# Fitting a nanobody to the CheX surface

How do you grip a surface where acids sit right beside greasy side chains? Carboxylates need polar partners to replace the water they lose, while leucines and methionines favor nonpolar cover. That is the problem posed by this largely helical site on the bacterial CheY-P phosphatase CheX.

Here is the target: MKAEYINPFVSAAIDVFSTMLQCELTRGKLTIGNGAQPTMDISGVIGLSGRATGTVVLSLDRAVALSATEILLSQKCDSIDGDVIDAVGELTNMVAGRAKAGLEHLAMSLALPTVITGKNHVISFGSATQTLAIPFTCEWGGAVLEVGLVESPEVAAESMLAGAGATA

And here is our starting nanobody: QVQLVESGGGLVQAGGSLRLSCGASGTISIFNAMGWYRQASGKQRELVASITKSGRTKYADSVKGRFTISRDNAKNTVYLQMNSLKPEDTAVYYCKATLFNSYGQYDYWGQGTQVTVSS

Modelled complex:
Amino acid sequence: MKAEYINPFVSAAIDVFSTMLQCELTRGKLTIGNGAQPTMDISGVIGLSGRATGTVVLSLDRAVALSATEILLSQKCDSIDGDVIDAVGELTNMVAGRAKAGLEHLAMSLALPTVITGKNHVISFGSATQTLAIPFTCEWGGAVLEVGLVESPEVAAESMLAGAGATA
Amino acid sequence: QVQLVESGGGLVQAGGSLRLSCGASGTISIFNAMGWYRQASGKQRELVASITKSGRTKYADSVKGRFTISRDNAKNTVYLQMNSLKPEDTAVYYCKATLFNSYGQYDYWGQGTQVTVSS
């Protein structure tokens, strides 16, 4: 995955939390994903397909997921239920959708989100997929965004040709 | 275009009951939350009750135990059963629905229905 492809996703996550939740995310250090991420309580997973293929994972601490849902629905949320699952799925959708807009040349489509719950669950990408992970903190707790995105052979070839032409 | 239409308002004696309904048209999406707000003459609009898709409810303290909110997700319809009505419940009652998706959060309001409780 090109490191520059993570930037629209980072910007989208910060923007979604700020505008939808009035919650300011502070980004941590970018790492290479290896499936040994810090454990979280709920994750939204969404696939991307088009001139690139990949997966976006937004993982949230329990407190973050409950507080986010409370803001979106104006309701106290004290347990992970269908409302919280829907909210996490839609937050993941918003992040992926806004990031996709910053990568228009890839002409990607979003799959429907899948939400995974359970204390200390771990989501692992296949060993052939290189991913990038960015931890975040906010007033409610922690979150992690992990992205694996691979250009189609056609796009990779076009990028190499365009780069060669640009040196002229 | 999403439209919310309230019904069931009217004039009722103190201690009586009314049932409000709010139906939606112009969308097939099930709203993430629906609810009722009210505005008495010269006052700000206030929450009366709300209900989420999964059935979580919230009530204003002034109506708790007297009013019951419910919804039919298949019809995208919300109801307010109002019992033991008091003159201070007199207001225009507005339906609200909230939808959030990959593009954002959207709030929709009905036109309002008058509830008048005589002493």

Every structure and binding effect we discuss is a computational prediction, not a measurement. Numbering runs sequentially along each chain, without an antibody scheme. Substitutions are always in the binder, and each variant is compared with the reference, the best design so far.

## The CDR2 and CDR3 loops

We begin with T52I+F100W, and predicted binding is greatly reduced. In the reference, binder T52 hydrogen-bonds to target D83, while binder F100 rests against target L72, L73 and E90. Isoleucine cannot make that bond, and tryptophan needs more room. Either could matter, but the variant has no reliable pose to inspect.

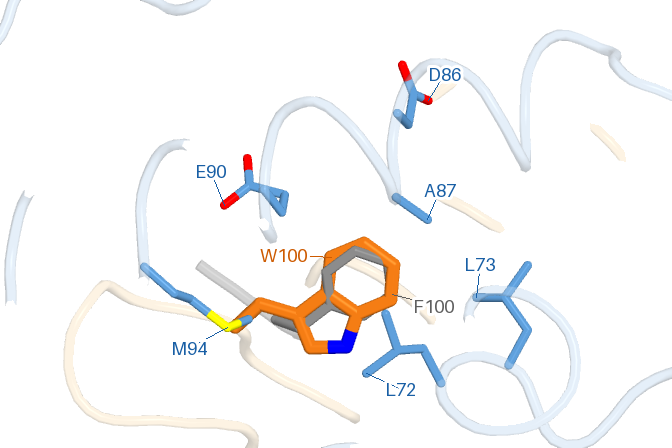
F100W near target L72, L73 and E90, with the old side chain gray, the new one orange and target residues blue. These views use one predicted model apiece and draw its polar contacts as dashes; the discussion ignores those that don't recur across predictions.

T98S+S102D is expected to hurt badly. Binder position 98 makes no lasting target contact with either side chain. Binder S102 lies against target N93, and aspartate there brings a negative charge close to target E90, so repulsion is a plausible cause.

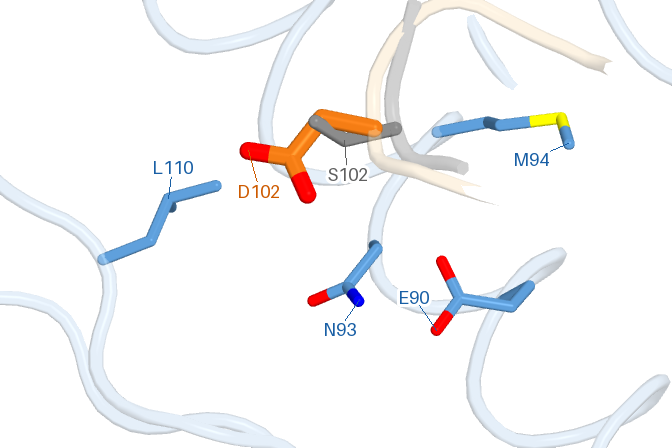
S102D beside target E90, N93 and M94.

With S54D+N101G, the modelled interaction gets much weaker. Binder S54 hydrogen-bonds to target D83 through both backbone and side chain, whereas binder N101 only grazes the target. No dependable pose emerges, but we can suspect the placement of one acid against another.

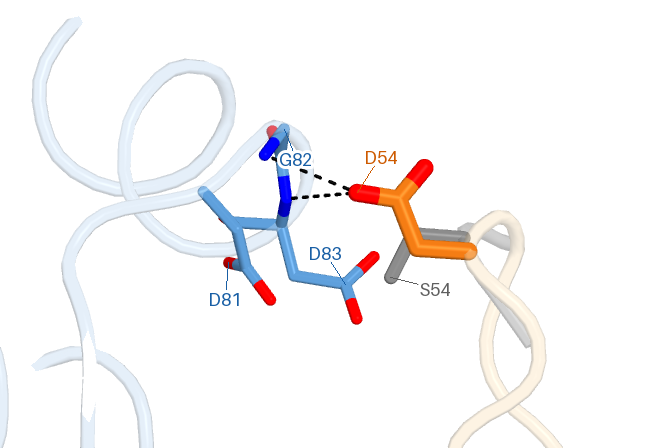
S54D beside target D81, G82 and D83.

## Around the target's loop and neighboring helices

Next comes R56N+Q105K, and predicted binding is improved. Binder R56 forms salt bridges with target D78, D81 and D83. The shorter asparagine gives these up, but hydrogen-bonds to D81 and D83 and keeps the backbone bond to target Q75. At binder position 105, a barely engaged glutamine becomes a lysine that lies against target L72 and bonds to the backbone of I71 and L72. We cannot divide the credit, and both substitutions enter the reference.

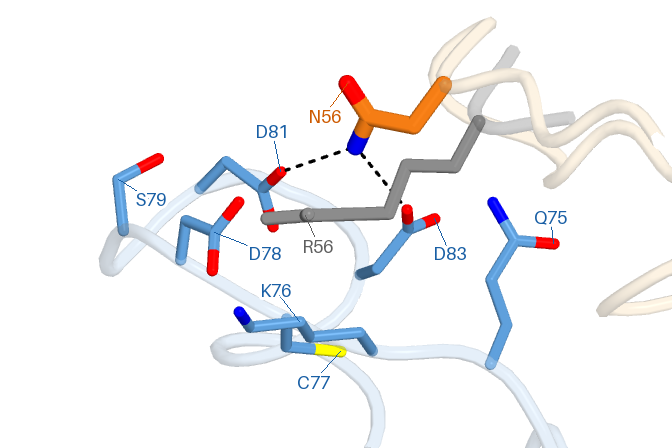
R56N among target Q75, D78, D81 and D83.

F100M+S102Y+G104I greatly reduces predicted binding. Binder M100 meets the same target residues as the phenylalanine, Y102 keeps the serine's contacts with target E90 and N93, and I104 remains peripheral. A few contacts even appear elsewhere, so the contacts leave this loss unexplained.

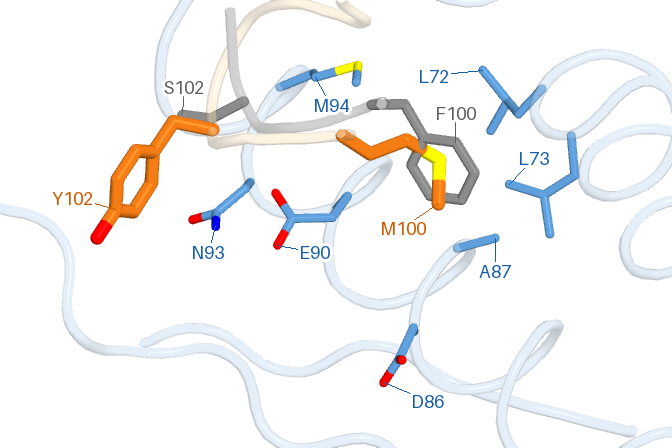
F100M and S102Y near target L72, L73, E90 and N93.

For K58L+S102W, predicted binding is essentially unchanged. Binder L58 settles against target Q75, which the lysine only brushes. Binder W102 retains the backbone bond to target E90 and extends its contact from N93 to G97. Covering more surface brings no net gain here, and we keep the reference.

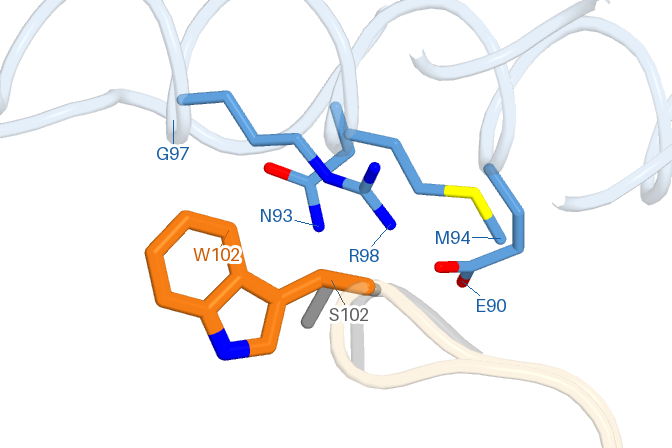
S102W near target E90, N93 and G97.

The modelled interaction gets far weaker with T52I+K105L. Both substitutions remove hydrogen-bond donors: the threonine hydroxyl facing target D83, and the lysine amine that can reach the backbone of target I71 and L72. Those losses may explain why no credible pose is found.

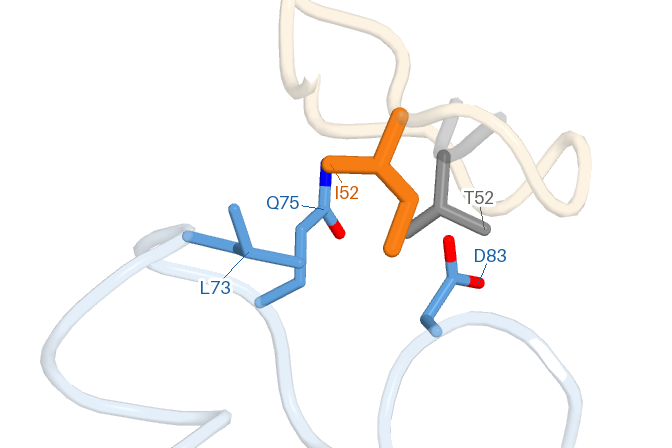
T52I near target L73, Q75 and D83.

K53I+N56I is also expected to hurt severely. Binder position 53 loses its salt bridge with target D86. Binder I56 presses against target D81 and D83 without the asparagine's hydrogen bonds, and neighboring binder S54 loses bonds to D83 too. Covering carboxylates with hydrocarbon probably costs them water without offering a replacement.

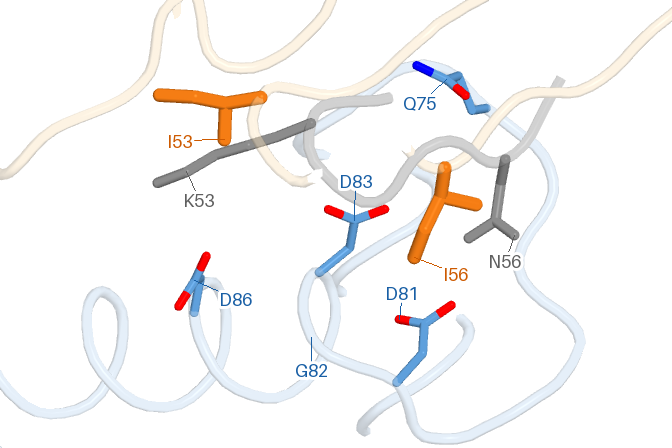
K53I and N56I facing target D81, D83 and D86.

Under T52I+N56R+F100W, predicted binding falls steeply. This repeats our opening pair, restores the original arginine and retains binder K105. The pose is again unreliable, so having both basic residues does not offset whatever is lost at binder positions 52 and 100.

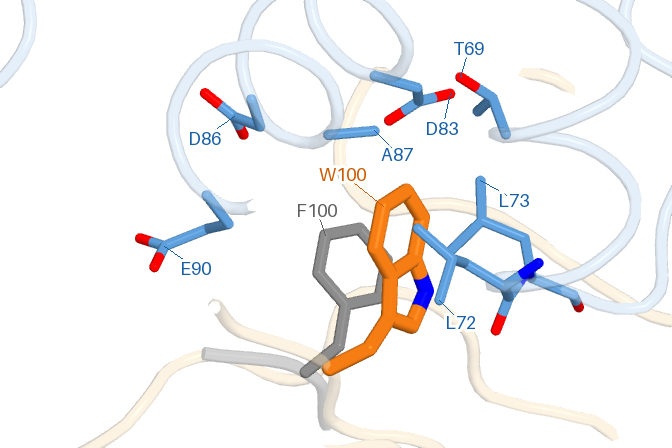
F100W near target L72, L73 and A87, with the variant laid onto the earlier design's pose.

## The helical face and its acidic border

With N32W+S102G, the modelled interaction gets stronger. In CDR1, binder N32 scarcely reaches target L73, whereas tryptophan spreads across T69, L72, L73 and A87. Binder G102 gives up contact with target N93 but keeps the bond to E90, which needs only backbone. Binder F100 trades target L73 for L91 and M94, and binder K105 loses its bond to target I71. Better nonpolar coverage may drive the gain, and this pair joins the reference.

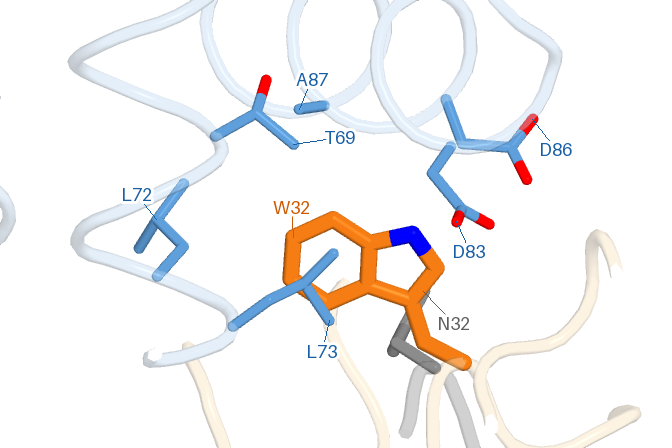
N32W against target T69, L72, L73 and A87.

N101D+G102S sharply reduces predicted binding. The backbone bond from binder position 102 moves from target E90 to R98, binder W32 leaves target T69, and binder S54 loses its backbone bond to target D83. Earlier references carry serine at 102, so suspicion falls on the new acid or on the combination.

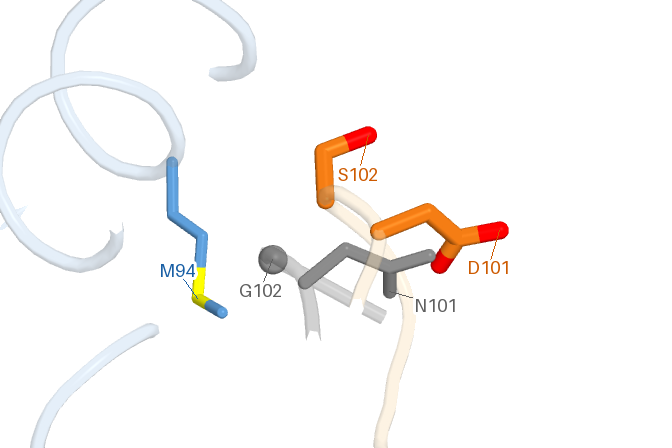
N101D and G102S near target M94, with the old binder laid onto the new pose.

N101D+Y103F is expected to hurt, though less drastically. Both binder positions stay at the fringe, near target E90 and M94, while binder W32 again loses target T69. The shared aspartate may be unwelcome near E90, but neither variant tests it alone.

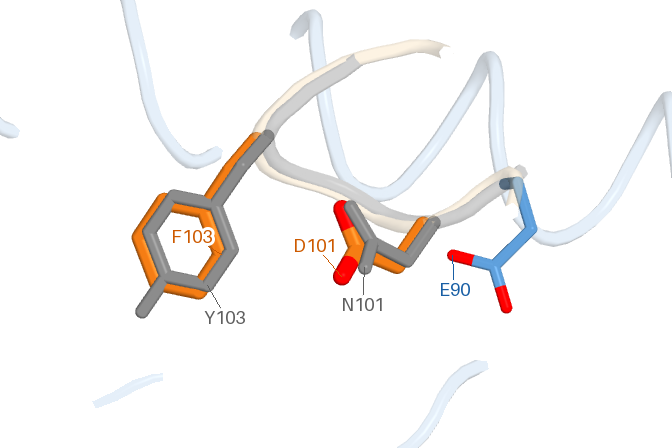
N101D and Y103F with target E90.

Predicted binding is heavily reduced by T52V+S54D+G102T. Valine resembles threonine in shape but lacks the hydroxyl for target D83, and aspartate adds a like charge beside that same residue. Threonine also restricts the backbone that bonds to target E90. Without a trustworthy pose, these remain possible causes.

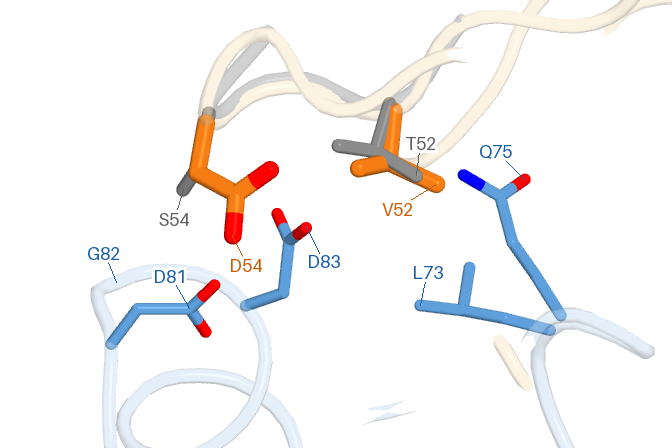
T52V and S54D near target Q75, D81 and D83, with the variant laid onto the earlier design's pose.

S54D+N101R makes the modelled interaction much weaker. Arginine at the lightly engaged binder position 101 could in principle complement target E90, yet the complex has no convincing pose. That happens with every S54D variant, whatever accompanies it, which suggests that the serine's bonds to target D83 matter.

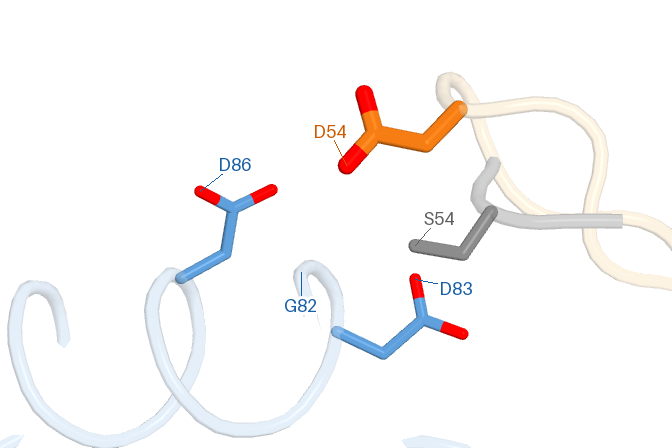
S54D near target G82, D83 and D86.

T52R+F100Y+K105S is expected to hurt greatly. Arginine could pair with target D83 but is much larger than threonine. Tyrosine adds a hydroxyl where binder F100 sits among target M20, L72, L91 and M94, and serine is probably too short to replace lysine at target L72. The pose is too uncertain to separate these effects.

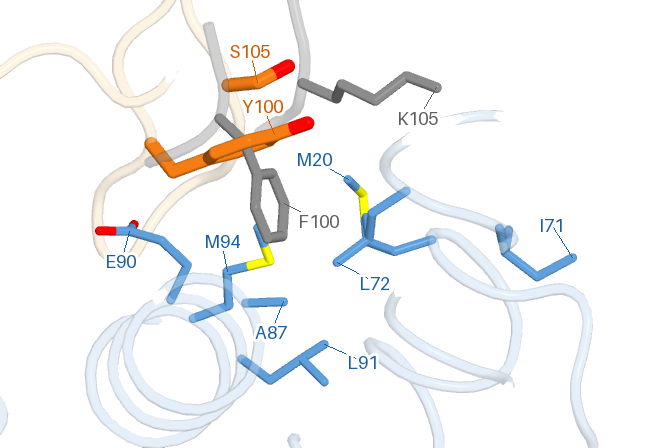
F100Y and K105S near target M20, L72, L91 and M94.

W32N+A33I+F100L is expected to help. Restoring binder N32 surrenders the tryptophan's broad contact, but next door, isoleucine lies against target L73 and Q75, where alanine hardly reaches L73. Binder L100 retains target L72, A87 and E90 while releasing M20, L91 and M94. Smaller side chains may fit this face better once I33 covers L73, although the three effects are inseparable. We carry all three forward.

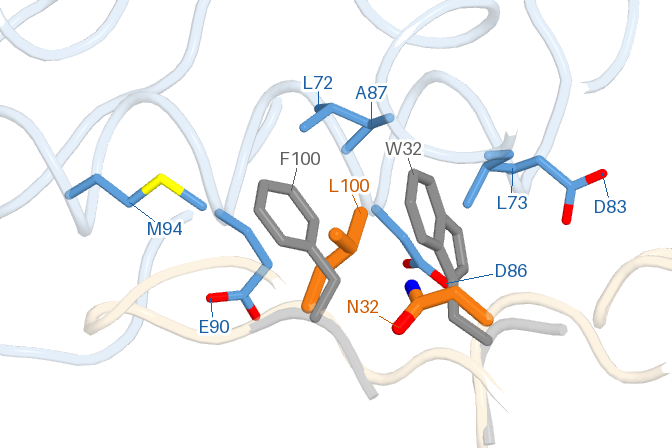
W32N and F100L near target L72, L73, A87 and E90.

## The whole interface

That variant is the best overall. It differs from the start by A33I+R56N+F100L+S102G+Q105K, its predicted binding is greatly improved, and its interface is modelled with confidence.

Its sequence is: QVQLVESGGGLVQAGGSLRLSCGASGTISIFNIMGWYRQASGKQRELVASITKSGNTKYADSVKGRFTISRDNAKNTVYLQMNSLKPEDTAVYYCKATLLNGYGKYDYWGQGTQVTVSS

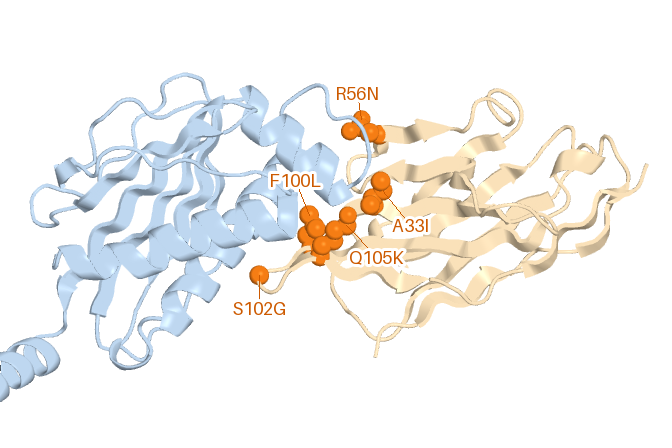
The final complex, with the target pale blue, the binder pale orange and side chains that differ from the start as orange spheres.

So what does this target want? At its acidic patch, the predictions favor compact hydrogen-bonding side chains: binder T52 and S54 for target D83, and binder N56 for target D81 and D83. Binder K53 supplies a positive partner for target D86, and binder S50 bonds to target Q75.

On the helical face, they favor moderately sized hydrophobic residues, with binder I33 over target L73 and binder L100 against target L72 and A87. Binder G102 meets target E90 through its backbone, and binder K105 offers both a long chain and a donor to target L72.

The predictions disfavor acids at binder positions 54, 101 and 102, stripping polar groups from CDR2 positions 52, 53 and 56, and enlarging the ring at position 100. Since substitutions always come in groups, these preferences are inferences, firmest where the same pattern recurs with different partners.